Designing a nanobody against a PemK/MazF family toxin

The target is a PemK/MazF family toxin from a type II toxin-antitoxin system of Actinomycetota, and the sequence used may be one domain of it. Toxins of this family typically cleave RNA.

Target sequence: MPHRAEIWWAEVPGDKVRPVLVLTRERFIVRLHSVLVAPVTSRVRGIPTEVELTEQDGLPRACAANLDNLFTLRRERLRERIALLPAVRMDEVCRAYRFAAGC

The binder is a nanobody of 118 residues, starting from this sequence: EVQLQESGGGLVQAGGSLRLSCAASGSISNIYADGWYRQAPGKQREVVAVIFKSGNTFYVDSVKGRFTISRDNAKNTVYLQMNSLKPEDTAVYYCNVQLDRSIDEEEWGKGTLVTVSS

Computed backbone of the complex, before any changes:
């Protein structure tokens, strides 16, 4: 069962297994067929819509969650949990999302 | 640098079995996930099976109960045992490893053809 703020290896149709950050509000995850996710990528551009992640977050090396490239994914395609981000890191994610959305 | 070599492909009758091997060589420190992918003519490459660093496995529904992925860490080799093969399994099979150098960077093998005749 995935939870908000978790990073998972995900089965993405037409792509390899890749890491994603779960953004869907915790209360709705069990009720929804799909969850909103941000891809986690090693291509870090250093822009405000990225949240850099490191070994302290449970990742193998520097990478970033990309809030410009959100998508939905069926909940069952989340295959293996990698990490859970603490609330302070999720505050950064929310700020990056607000920037990406023009809020 | 990591190099991947697949072997074990070939022509087999429906209902038969094959075992694919993917041997990794070069500078290997950690592998987070090993996977087998396949691409049939005119179709997108799709995941077949993945084995994670934890030992957990995942299979696409069409191969569950027929295919088994395993890893020999001493040999840096991942295997795909394919039983009860169907013509629909005909594809080029690629191995992929995801390394600890980067969470989304990986190495791909060159592929090995599996043909299942009816």
């Amino acid at each position: 069962m995935p939870h908000r703020a978790e990073i998972w290896w995900a089965e993405v149709p037409g792509d390899k297994v890749r890491p994603v950050l779960v953004l869907t509000r915790e209360r709705f995850i069990v009720r929804l067929h799909s969850v909103l996710v941000a891809p986690v990528t090693s291509r870090v551009r250093g822009i405000p819509t990225e949240v850099e992640l490191t070994e302290q977050d449970g990742l193998p090396r520097a990478c970033a969650a990309n809030l410009d490239n959100l998508f939905t994914l069926r909940r069952e395609r989340l295959r293996e949990r990698i990490a859970l981000l603490p609330a302070v890191r999720m505050d950064e994610v929310c700020r990056a999302y607000r920037f990406a959305a023009g809020c | 640098e990591v190099q991947l070599q697949e072997s074990g492909g070939g022509l087999v009758q429906a209902g038969g079995s094959l075992r694919l091997s993917c041997a990794a060589s070069g500078s290997i420190s950690n592998i987070y996930a090993d996977g087998w992918y396949r691409q049939a003519p005119g179709k997108q490459r799709e995941v077949v099976a993945v084995i994670f660093k934890s030992g957990n496995t995942f299979y696409v529904d069409s191969v569950k109960g027929r295919f088994t992925i395993s890893r020999d860490n001493a040999k840096n080799t991942v295997y795909l045992q394919m039983n009860s093969l169907k013509p629909e399994d005909t594809a080029v099979y690629y191995c992929n490893v995801q390394l600890d150098r980067s969470i989304d960077e990986e190495e791909w093998g060159k592929g090995t053809l599996v043909t299942v005749s009816s």

The site on the target combines strand residues (Trp9, Pro19, Val40, Cys63, Arg79, Glu80, Ile82) with loop residues (Glu11, Gly14, Lys16, Val17, Ser42, Leu59, Pro60, Arg61). Numbering is sequential along each chain and follows no antibody scheme. Every structure and every effect on binding described here is computed, not measured. Each variant is made from the best design so far, the incumbent, and compared with it.

The first variant, F52Y, underperforms the starting design in silico by a wide margin. The binder's Phe52, in CDR2, lies against the target's Trp9 and Glu80. With tyrosine, the binder has no reliable modelled placement, so there are no new contacts to read. The only addition is a hydroxyl, which suggests little tolerance here for extra length or polarity.

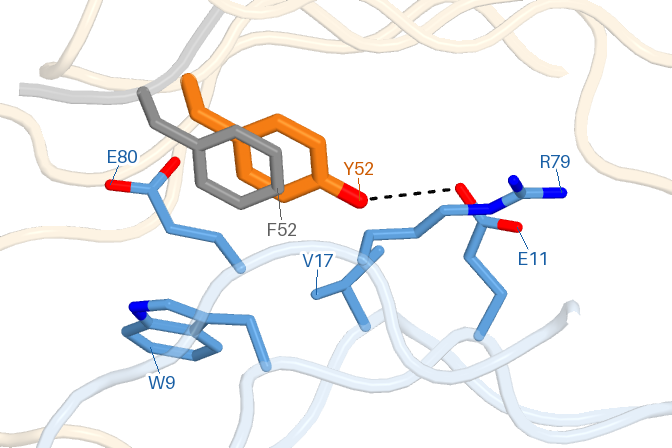
F52Y, with the old side chain in gray, the new one in orange and target residues, including Trp9 and Glu80, in blue. Throughout, dashed lines are the polar contacts of just the one model drawn; the text counts only contacts that most of the models share.

Y32A/E106Q is expected to hurt. In the incumbent, Tyr32 of CDR1 rests on the target's Trp9 and Pro60, and Glu106 of CDR3 lies along the target's Lys16. The edits remove a ring and a negative charge, and the binder's position becomes uncertain. Either loss could be responsible.

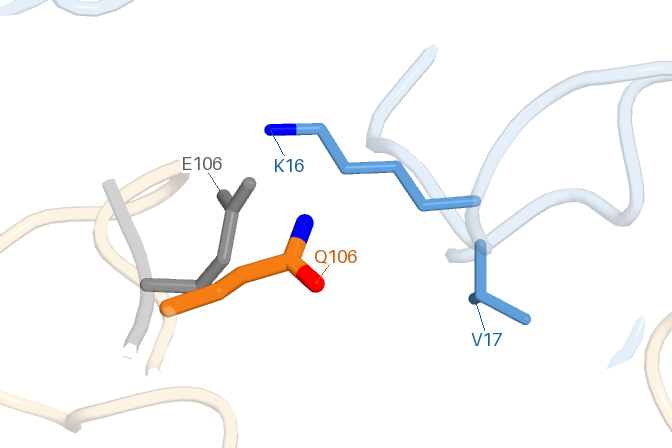
E106Q near the target's Lys16 and Val17.

Y32N/S102A outperforms the starting design in silico by a large margin. The binder's Asn32 only grazes the target's Trp9, while Ala102 in CDR3 gives up serine's hydrogen bond to the target's Ser42. The binder's Ile31 moves onto Trp9, but backbone hydrogen bonds to the target's Val17 and Arg61 disappear. These contacts do not explain the gain, and neither edit can be credited alone. Both are carried forward.

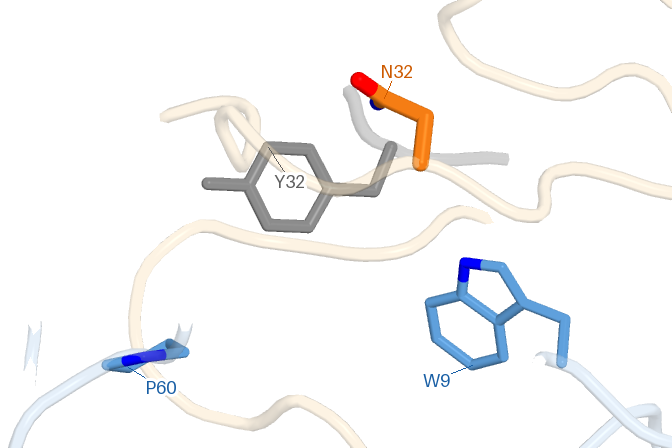
Y32N beside the target's Trp9 and Pro60.

With F52L/S54P, predicted binding is expected to suffer badly. The incumbent's Phe52 touches the target's Trp9, Arg79 and Glu80, and its Ser54 hydrogen-bonds to Glu80. Leucine lacks the flat aromatic face, and proline removes the hydroxyl while constraining the CDR2 backbone. No dependable arrangement of the complex emerges, and the two effects cannot be separated.

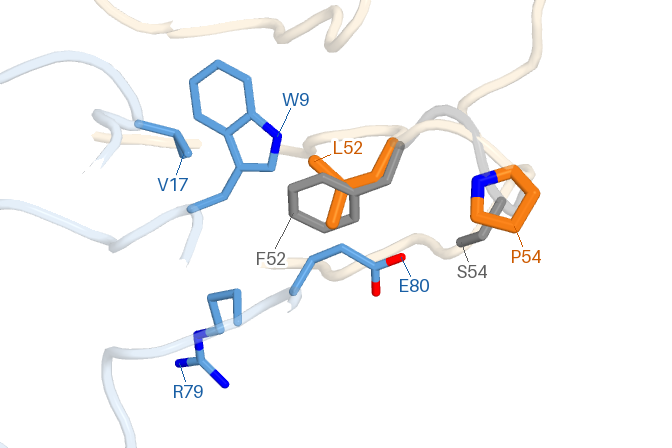
F52L/S54P laid onto the earlier design's pose, with the target's Trp9, Val17, Arg79 and Glu80.

Next comes I103F, which underperforms in silico. Ile103 of CDR3 sits in a hydrophobic patch formed by the target's Trp9, Pro19, Pro60 and Cys63. Phenylalanine reaches the target's Val40 and Leu59 but leaves Cys63. Elsewhere, the binder's Ile31 loses the target's Trp9 and its Gln44 loses the target's Gly14. In this incumbent, the larger ring may fit only at the expense of other contacts.

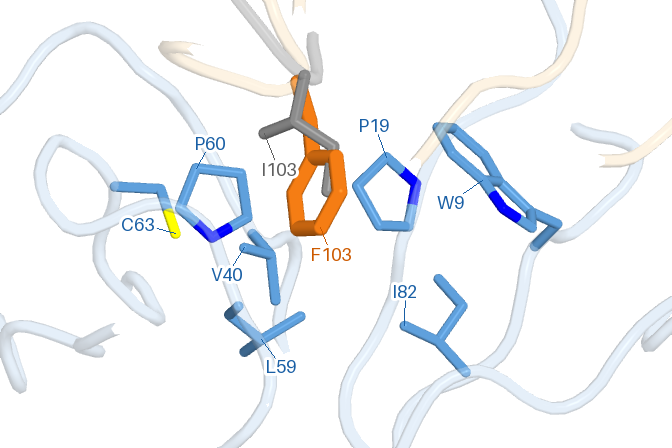
I103F among the target's Trp9, Pro19, Val40, Leu59, Pro60 and Cys63.

F52R is expected to hurt severely. Arginine might seem a partner for the target's Glu80, but it also brings positive charge toward the target's Arg79 and removes the ring that meets Trp9. The complex cannot be modelled with confidence. Taken with the tyrosine result, this suggests that the position prefers a wholly nonpolar ring.

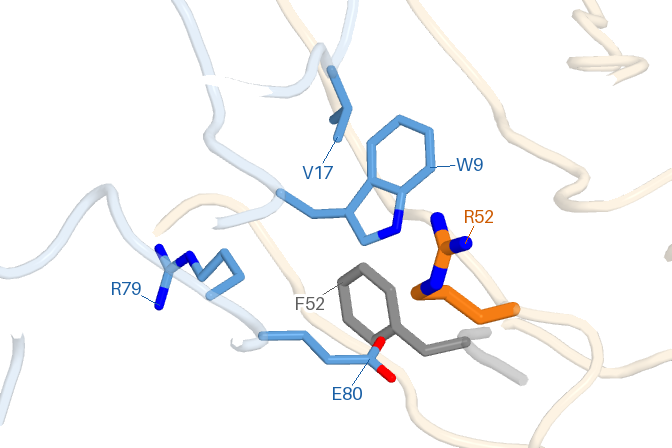
F52R near the target's Trp9, Arg79 and Glu80.

The edit N96Q underperforms in silico. At the base of CDR3, asparagine and glutamine alike make only marginal contact with the target's Lys16. Farther away, the binder's Asn32 settles onto the target's Trp9 as Ile31 and Ala33 come off it, and the binder's Phe52 and Gln98 gain contact with the target's Val17. This reshuffling offers no clear reason for the decline.

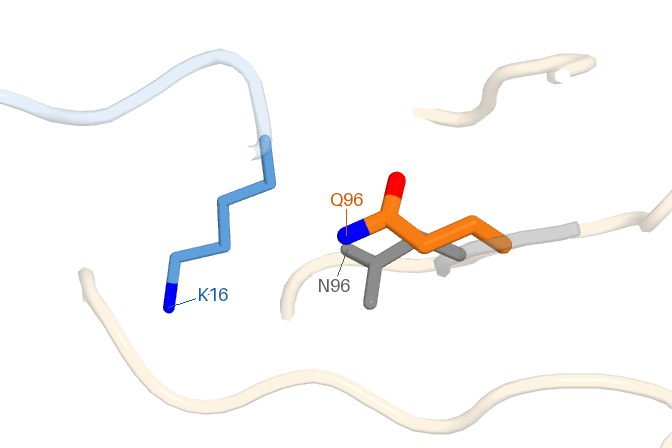
N96Q beside the target's Lys16.

D104E/E106Q falls far short of the incumbent in silico. The binder's Asp104 hydrogen-bonds to the target's Thr41 and Ser42, and through its backbone to Arg18. The binder's Glu106 here forms a salt bridge with Arg18, though it also lies near the target's Asp15. Lengthening one acid and neutralizing the other leaves the binding geometry unresolved. Both variants containing E106Q lose ground, which casts suspicion on that edit without isolating it.

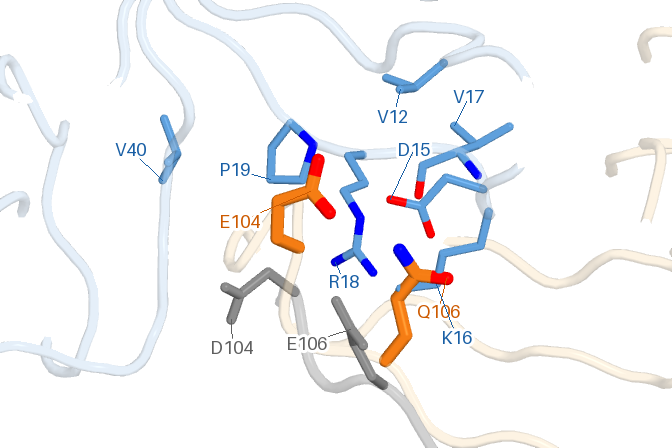
D104E/E106Q laid onto the earlier design's pose, with target residues including Asp15, Lys16 and Arg18.

F52L/F58L is expected to hurt considerably. These CDR2 rings together cover the target's Trp9, Glu11, Arg79 and Glu80, and with leucines the binder finds no convincing placement. Leucine keeps the hydrophobic character, so ring size and shape probably matter, although the loss cannot be divided between the positions.

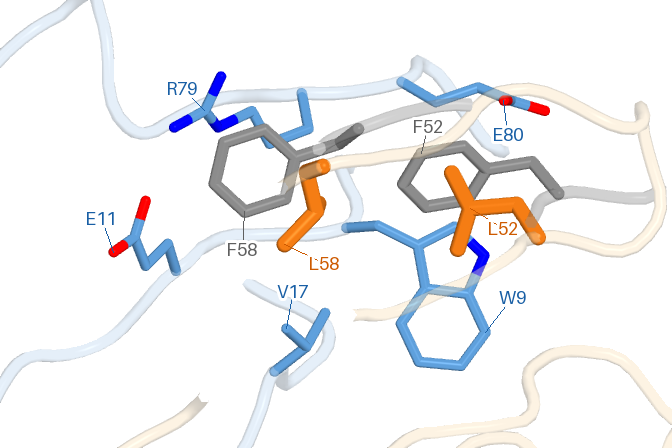
F52L/F58L near the target's Trp9, Glu11, Arg79 and Glu80.

N32Y/A33F strongly outperforms the incumbent in silico. The restored Tyr32 lies against the target's Trp9, and its CDR1 neighbor Phe33 extends alanine's contact with Trp9 to the target's Val17. The binder shifts: its Phe58 also reaches Val17 and its Asn56 hydrogen-bonds to the backbone of the target's Arg79, while its Asp104 loses a hydrogen bond to the target's Thr41. Better burial of Trp9 and Val17 is a plausible source of the gain, which belongs to the pair. The new incumbent carries Tyr32, Phe33 and Ala102.

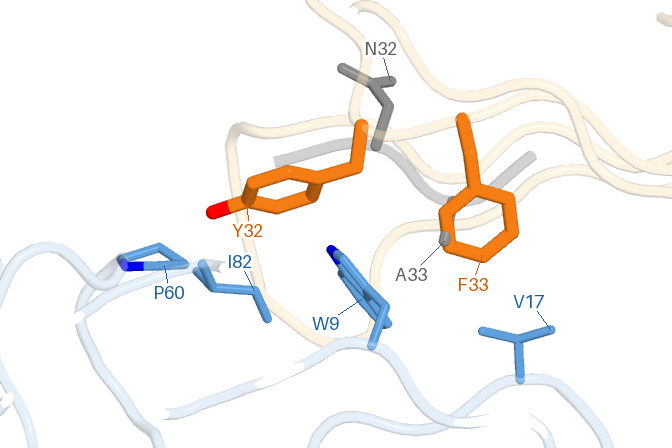
N32Y/A33F with the target's Trp9, Val17, Pro60 and Ile82.

A102I performs about level with the incumbent in silico. Alanine just brushes the target's Pro60, and isoleucine just brushes the target's Ser42. Despite small contact gains by neighboring CDR3 residues, the added bulk seems to find little to bury. Ala102 stays.

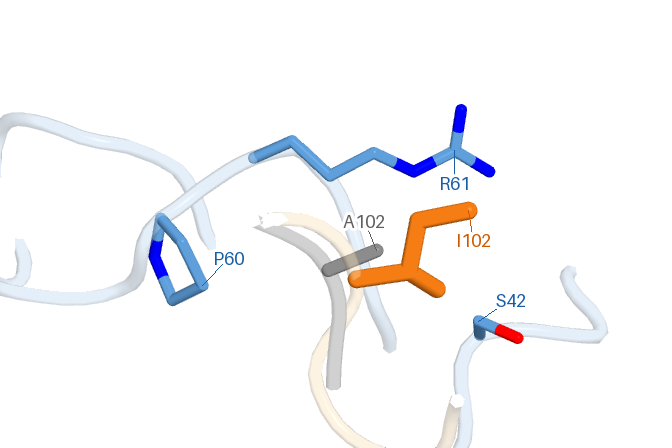
A102I near the target's Ser42, Pro60 and Arg61.

Y32W/R101K is expected neither to help nor to hurt. Tryptophan keeps the contact with the target's Trp9 and spreads to Pro60 and Ile82. At position 101 in CDR3, lysine remains as peripheral to the target's Pro60 as arginine is. Wider contact brings no net predicted benefit, and neither edit is kept.

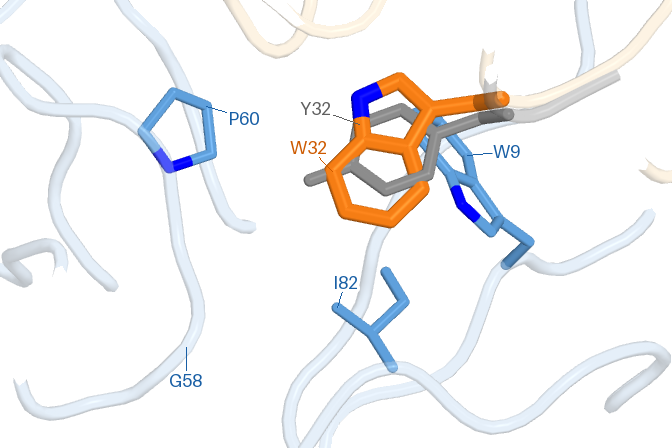
Y32W with the target's Trp9, Pro60 and Ile82.

The variant F58L/A102F underperforms in silico. The binder's Phe58 spans the target's Glu11, Val17 and Arg79, whereas leucine holds only Arg79. The binder's Phe102 picks up the target's Arg61 and Ala62. Lost coverage at position 58 is a reasonable explanation, but the ring at 102 could also contribute.

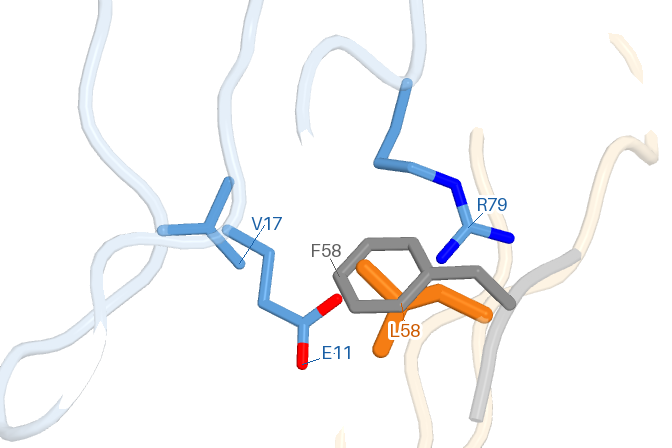
F58L beside the target's Glu11, Val17 and Arg79.

S54Y/Y59W is expected to hurt greatly. The binder's Ser54 hydrogen-bonds to the target's Glu80, while tyrosine there keeps no consistent contact with the target. The binder's residue 59 only skims the target's Arg79, whether tyrosine or tryptophan. The missing hydrogen bond is the visible change, though the tryptophan may have an indirect cost.

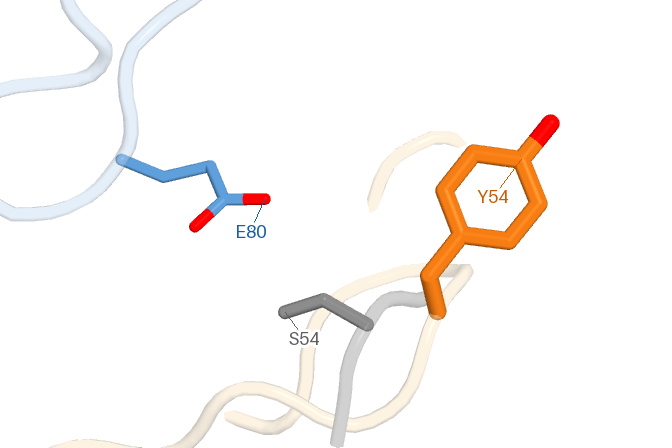
S54Y near the target's Glu80.

On its own, F58Y underperforms heavily in silico. Tyrosine stays against the target's Glu11 and Arg79 and adds a hydrogen bond to Glu11, but loses the target's Val17. Leucine at this position also loses Val17, so that nonpolar contact may be worth more than the new bond, which must compete with water.

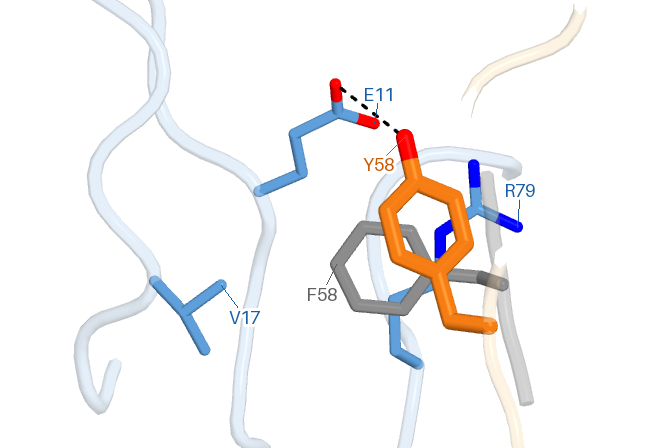
F58Y with the target's Glu11, Val17 and Arg79.

I103F, made now in the incumbent bearing Tyr32 and Phe33, is expected to help. The ring keeps isoleucine's contacts with the target's Trp9, Pro19, Pro60 and Cys63, and trades Ser42 for Val40 and Ile82. The binder's Tyr32 gains the target's Pro60 and its Glu105 forms a salt bridge with the target's Arg61, while its Asp104 loses a hydrogen bond to Ser42. The same edit underperformed earlier, when the ring left Cys63. The CDR1 changes and accompanying shift probably let it fill the patch differently. Phe103 is carried forward.

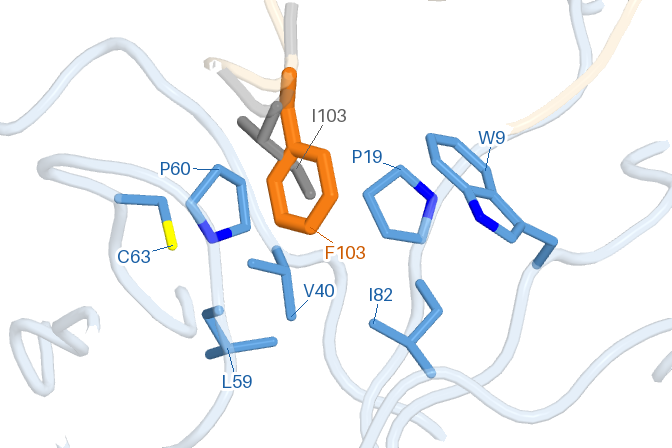
I103F among the target's Trp9, Pro19, Val40, Pro60, Cys63 and Ile82.

E106D roughly matches the incumbent in silico. The binder's Glu106 lies along the target's Lys16 and forms a salt bridge with it. Aspartate keeps the bridge without the close packing, and the binder's Tyr32 loses touch with the target's Ile82. Charge may matter more than length here. Glu106 stays.

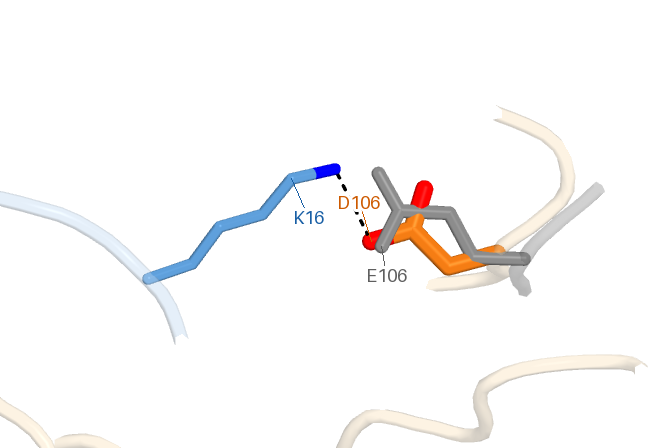
E106D beside the target's Lys16.

The best design overall is the last incumbent, which differs from the start by A33F/S102A/I103F. It far outperforms the starting design in silico, and its interface is predicted with confidence.

Final sequence: EVQLQESGGGLVQAGGSLRLSCAASGSISNIYFDGWYRQAPGKQREVVAVIFKSGNTFYVDSVKGRFTISRDNAKNTVYLQMNSLKPEDTAVYYCNVQLDRAFDEEEWGKGTLVTVSS

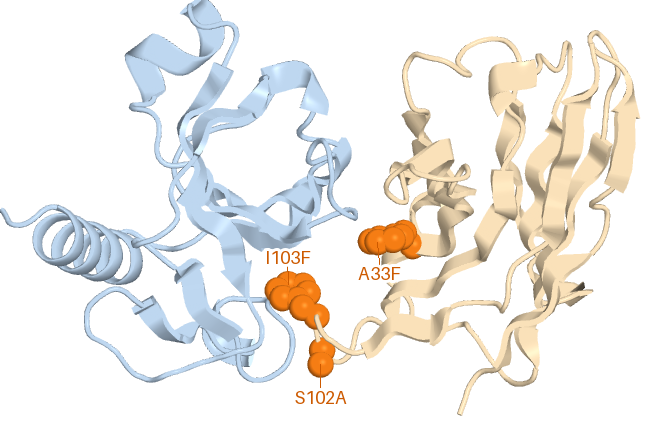
The final complex, with the target in pale blue, the binder in pale orange and the side chains that differ from the start as orange spheres.

The predictions favor a binder that surrounds the target's Trp9 with aromatic rings. In CDR1, that means tyrosine, or perhaps tryptophan, at 32 together with Phe33, which also covers the target's Val17. With that pair in place, phenylalanine at binder position 103 is preferred for the patch lined by the target's Pro19, Val40, Pro60, Cys63 and Ile82. In CDR2, the predictions favor phenylalanine at both 52 and 58, facing the target's Trp9, Glu11, Val17, Arg79 and Glu80.

Around this core, the favored design keeps small polar side chains at 54 and 56 for the target's Glu80, aspartate at 104 by its Ser42, and acids at 105 and 106 for its Arg61 and Lys16. Alanine suffices at binder position 102. The predictions argue against tyrosine at 52 or 58, arginine at 52 and glutamine at 96. Less certainly, because these edits appear only in pairs, they also disfavor leucine in place of either CDR2 ring, replacing Ser54, lengthening Asp104 and removing the charge at 106.